Designing a helical minibinder against a large polyvalent protein associated domain

A methionine sits in a loop near the end of the target chain, with a hydrophobic patch to one side and a cluster of arginines and lysines to the other. The target is a large polyvalent protein associated domain-containing protein from Acetobacteraceae, possibly a single domain of it.

Target sequence: MKTHYLSPAETAKLIRARLKKAFPRTKFSVRSDSYSGGGSVRIKWTDGPAETLVESIVESYAGGRFDGSIDMKISVRHWLLPDGTVRIASNPGTQGSMGYIPAEREWMPDPDCKLVSFGADFIFTNRIISPAFAEKLIARLSRKGLPADTLQIHDYGDNTASIVARQGVNFDDARYWERQANVECGRFMVAGA

Starting binder, 63 residues: QSEEEEIEELLEEALAILENLNVILDLYKEGKDSEKVQRLIEALIEEIEDFIEEVEEEIAEMQ

The binder's two helices meet the target around that methionine, Met189. Each trial mutates the template, meaning the best binder so far. All structures and outcomes here are computed predictions, with no experimental check.

What happens with isoleucine in place of Glu13, aspartate in place of Ala43 and isoleucine in place of Glu53? Predicted binding is stronger, and this becomes the template. Asp43, on the second helix, forms a salt bridge with target Arg187, which alanine hardly reached. Ile13 trades a salt bridge with target Lys136 for contact with Ala191, and Ile53 gives up one with target Arg143. The new charge pair may help, but no mutation is tested alone.

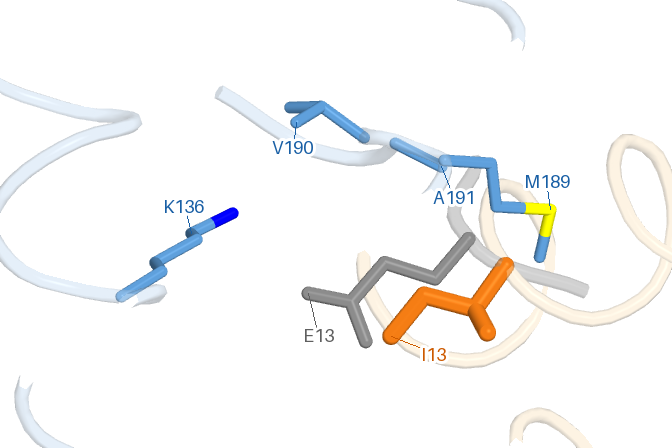
Isoleucine in place of Glu13 near target Lys136 and Ala191, with the old side chain gray, the new one orange and the target's residues blue. Each close-up shows one of several predicted models, with close polar atoms joined by dashes; the description keeps to bonds found in a majority of the models.

What about isoleucine in place of Leu27 and lysine in place of Glu46? Predicted affinity decreases, so the template stays. Ile27 keeps contact with target Ile57 but loses Ser56. Lys46 loses the salt bridges to target Lys144 and Arg187 and brings positive charge to a positive patch. Either poorer packing or repulsion could be responsible.

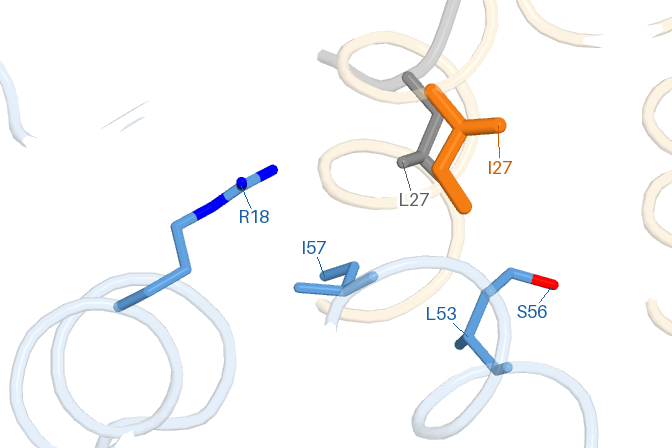
Isoleucine in place of Leu27, with target Ser56 and Ile57.

How does the first helix take aspartate in place of both Glu9 and Glu12, with leucine in place of Ala16? Predicted binding is about the same, and the mutations are dropped. Asp9 loses the salt bridge to target Lys136, while Asp12 keeps the one to Arg25. Leu16 adds contact with target Gly48 and Pro49, so gains and losses may cancel.

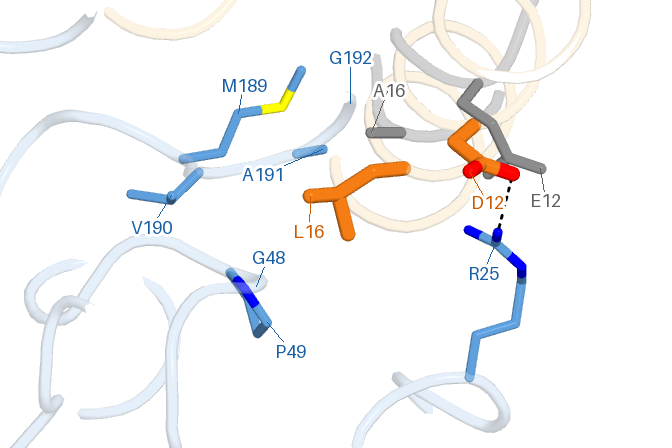
Leucine in place of Ala16 and aspartate in place of Glu12, with target Arg25, Pro49 and Met189.

What does phenylalanine in place of Glu19 do? The calculation disfavors it. This first-helix position exchanges a salt bridge with target Arg25 for a ring against Pro24, apparently a poor substitute for a long, charged side chain.

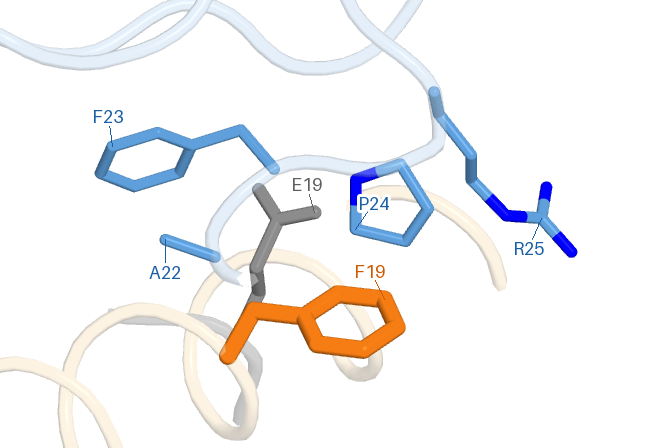
Phenylalanine in place of Glu19, with target Pro24 and Arg25.

And glutamine in place of Glu46? Predicted affinity holds steady, and the template keeps glutamate. The salt bridges to target Lys144 and Arg187 disappear, which suggests that they are dispensable and that their loss alone does not explain the trial with Lys46.

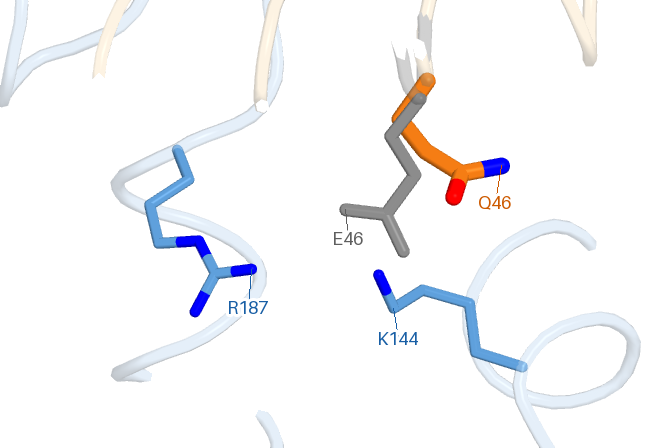
Glutamine in place of Glu46, with target Lys144 and Arg187.

What comes of tryptophan in place of both Ile17 and Asp50? The calculation has no clear preference, so neither is kept. Trp17 meets target Met189 as isoleucine did. Trp50 gives up a salt bridge with target Arg140 and spreads over Arg140, Arg143, Lys144 and Phe188, but the broader contact brings no net gain.

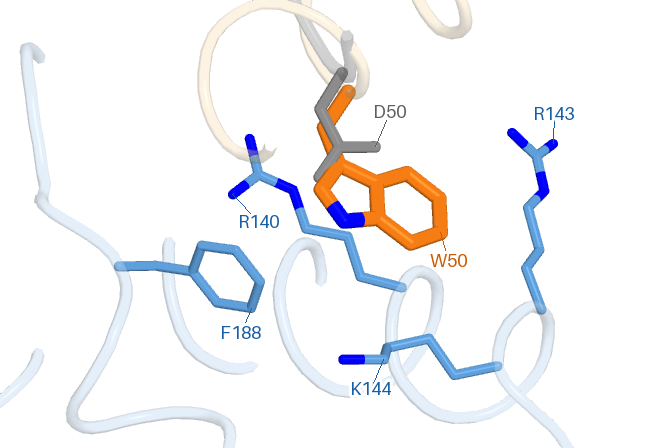
Tryptophan in place of Asp50, with target Arg140, Arg143, Lys144 and Phe188.

How do leucine in place of Ile17, glutamine in place of Glu19 and alanine in place of Asn20 fare? Predicted binding is weaker, and the set is discarded. Leu17 loses contact with target Met189, Gln19 lacks the salt bridge to Arg25, and Ala20 only grazes target Leu53 and Met189. The first helix seems less engaged, though no single mutation can be blamed.

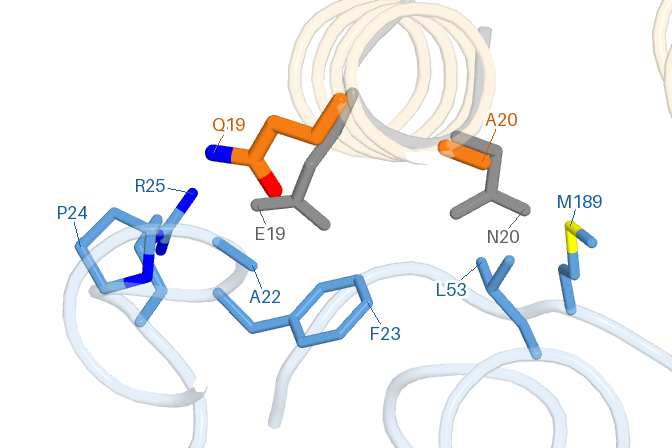
Glutamine in place of Glu19 and alanine in place of Asn20, with target Arg25, Leu53 and Met189.

What about leucine in place of Glu19? Predicted affinity decreases, and glutamate stays. Leucine rests against target Phe23 but cannot pair with Arg25. As with phenylalanine, hydrophobic contact seems not to replace what a charged side chain offers here.

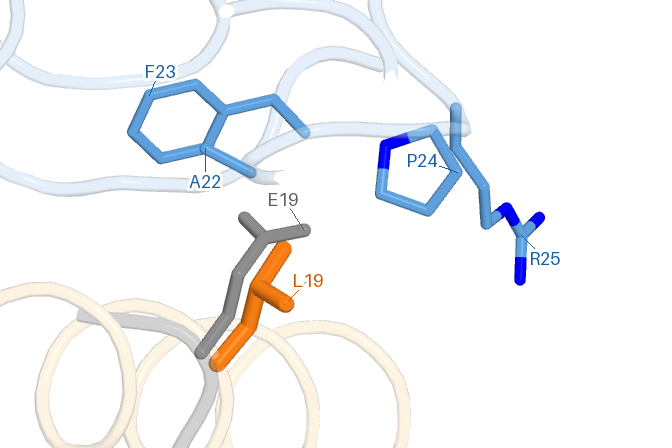
Leucine in place of Glu19, with target Phe23 and Arg25.

What follows from alanine in place of Asn20 and asparagine in place of Glu47? The pair is favored by the calculation and enters the template. Position 20 shifts its contact from target Leu53 to Met189. On the second helix, Asn47 replaces the salt bridge to target Arg140 with a hydrogen bond, stays against Phe188 and Met189, and bonds to the backbone of Arg187 as well as Met189. An amide can both donate and accept hydrogen bonds, which may suit this loop, although the effects of the two mutations cannot be separated.

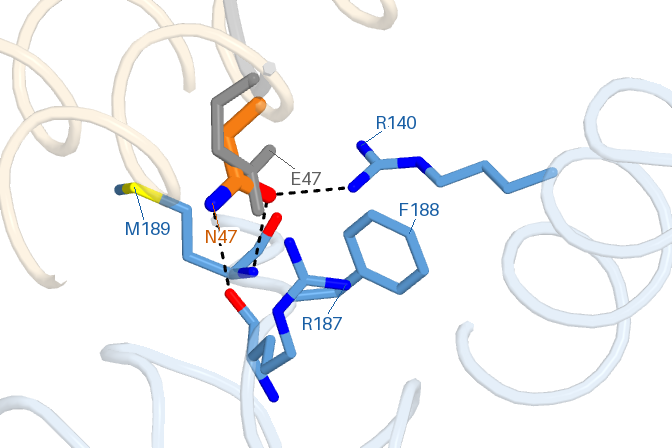
Asparagine in place of Glu47, with target Arg140, Arg187, Phe188 and Met189.

What happens with tyrosine in place of Glu19 and proline in place of Leu40? Predicted binding weakens, leaving the template as it is. Tyr19 leans on target Pro24, which glutamate only brushes in this template, while Pro40 loses most of leucine's contact with target Leu53. Proline may also distort the second helix, since it lacks a backbone amide hydrogen.

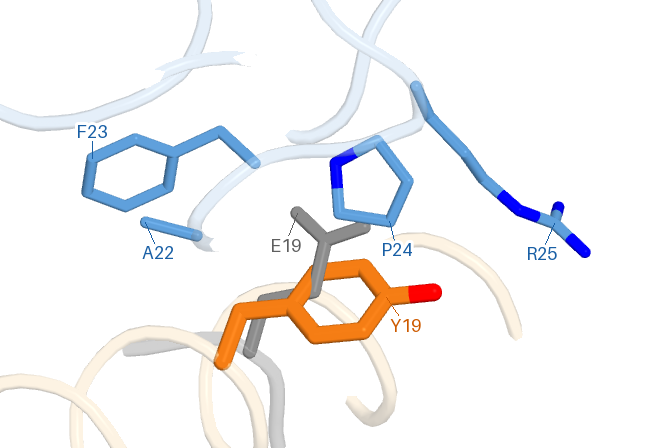
Tyrosine in place of Glu19, with target Phe23, Pro24 and Arg25.

What does lysine in place of Gln1 do? Predicted affinity is essentially unchanged, and the mutation is set aside. Neither residue makes lasting contact with the target from this end of the binder.

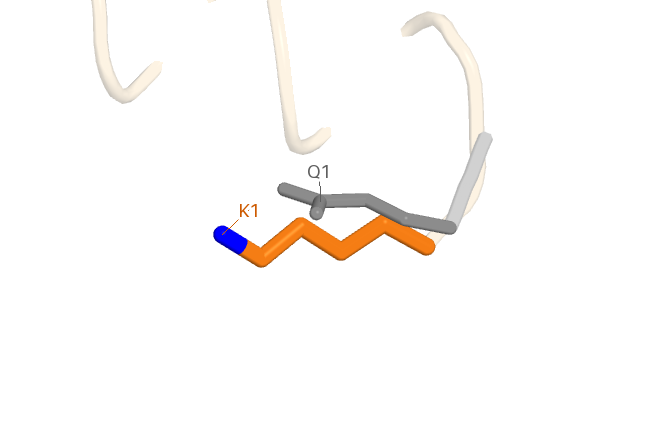
Lysine in place of Gln1, with no target residue near enough to show.

And alanine in place of Val23? Predicted affinity increases, making this the template. Valine touched target Ala22, Phe23, Leu53 and Ile57, whereas alanine keeps only Phe23 and Leu53. Binder Lys32, in the loop between the helices, gains a hydrogen bond to target Ser60. The smaller side chain may let the helix settle better, and alanine also favors helical structure more than valine does.

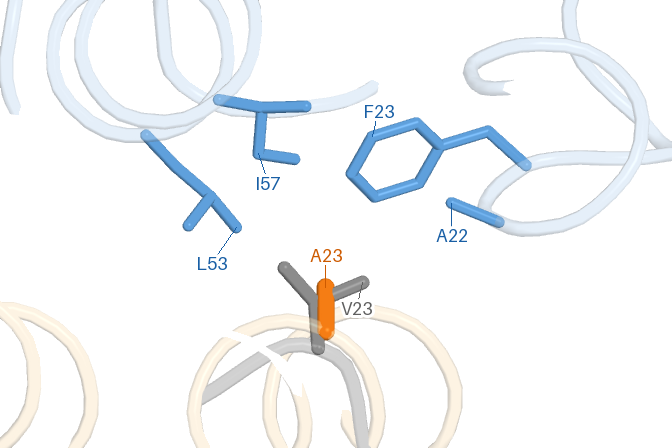
Alanine in place of Val23, with target Ala22, Phe23, Leu53 and Ile57.

How do tyrosine in place of Glu9 and lysine in place of Ile13 fare? Predicted binding stays level, and neither is carried forward. Tyr9 lies against target Lys136, which glutamate scarcely reached, while Lys13, like isoleucine, only skims the target loop around Ala191. Both positions appear peripheral.

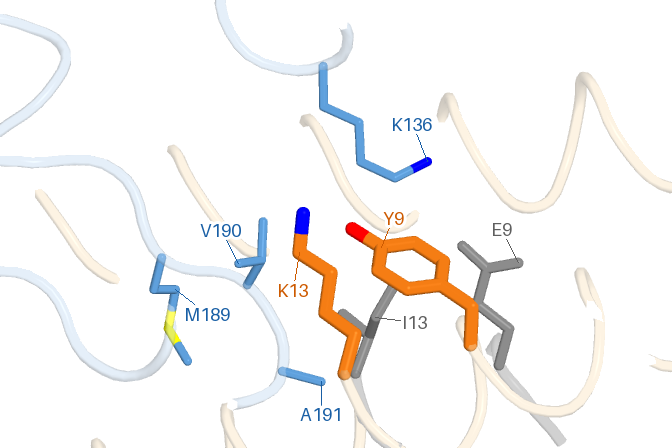
Lysine in place of Ile13 and tyrosine in place of Glu9, with target Lys136, Met189 and Ala191.

What comes of lysine in place of Glu19 and tyrosine in place of Lys36? The calculation rates the pair about equal to the template, which stays. Lys19 loses the salt bridge to target Arg25 but remains against Phe23 and Pro24. Tyr36 trades a salt bridge with target Glu59 for packing and a hydrogen bond at Ser56. Position 19 may accept a long side chain of either charge, or tyrosine may offset a loss.

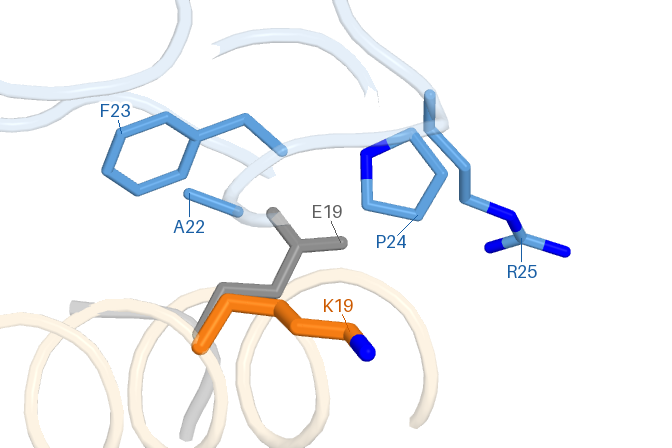
Lysine in place of Glu19, with target Phe23, Pro24 and Arg25.

What about glutamine in place of Glu19 and leucine in place of Ala20? Predicted binding is far weaker, and both are rejected. Gln19 keeps target Pro24 but loses Phe23 and the Arg25 salt bridge. Leu20 reaches target Pro49 as well as Met189. The earlier trial with Gln19 and Ala20 cost less, so crowding by leucine is plausible, though not isolated.

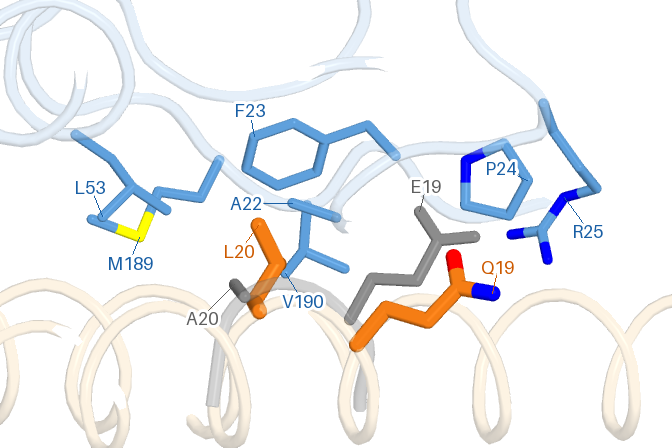
Glutamine in place of Glu19 and leucine in place of Ala20, with target Pro24, Arg25 and Met189.

What does histidine in place of Ile17 do? Predicted affinity hardly moves, so isoleucine remains. Histidine makes fuller contact with target Met189, but extra packing from this position seems to add little.

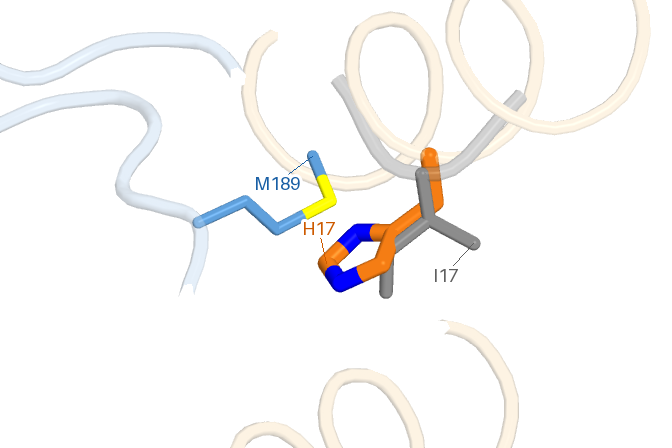
Histidine in place of Ile17, with target Met189.

What happens with aspartate in place of Ile13, histidine in place of Ile17 and aspartate in place of Asn47? Predicted binding is much the same, and the template stands. Asp13 gains a salt bridge to target Lys136 and a hydrogen bond to the Ala191 backbone, and His17 again meets target Met189. Asp47 pairs with target Arg140 but loses the hydrogen bonds to the Arg187 and Met189 backbone. Gains on one helix may balance losses on the other.

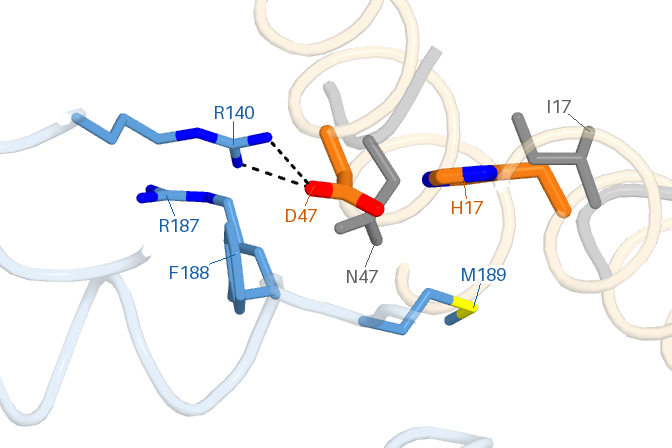
Aspartate in place of Asn47 and histidine in place of Ile17, with target Arg140, Arg187, Phe188 and Met189.

The best design overall carries Ile13, Ala20, Ala23, Asp43, Asn47 and Ile53, and its predicted binding is far stronger than that of the starting binder, with a confidently modelled interface.

Final sequence: QSEEEEIEELLEIALAILEALNAILDLYKEGKDSEKVQRLIEDLIENIEDFIIEVEEEIAEMQ

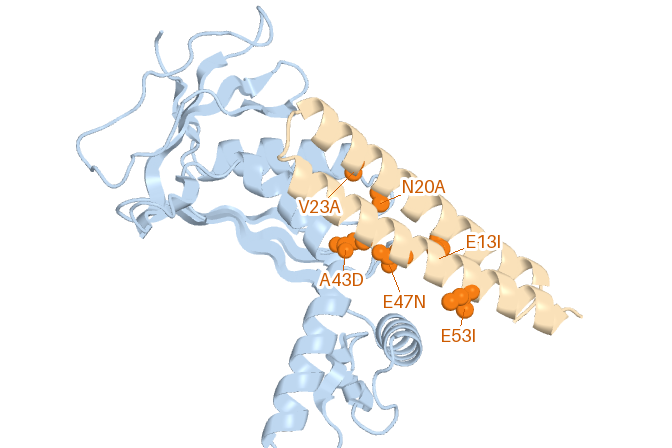
The final complex, with the target pale blue, the binder pale orange and side chains that differ from the start as orange spheres.

What does this target want from a binder? On the first helix, the predictions favor small side chains facing the hydrophobic patch: alanine at 23 against target Phe23 and Leu53, the only gain traced to a single mutation, and probably alanine at 20 against Met189. Position 19 does best with a long, charged side chain, with glutamate beside target Arg25 the best supported. Binder Leu27 and Leu40 supply the neighboring hydrophobic contact, while Glu30 pairs with target Arg18, and binder Lys32 and Lys36 with target Glu59.

On the second helix, the favored design has asparagine at 47 bonding to the target loop's backbone, and acidic residues at 43, 46 and 50 facing the basic patch, though neutral glutamine serves about as well at 46. The predictions argue against hydrophobic residues at 19 and, less certainly because they came with other mutations, against leucine at 20, isoleucine at 27, proline at 40 and lysine at 46. Larger side chains at 9, 16, 17 and 50 bring no predicted gain in the combinations tried, even where they add contact.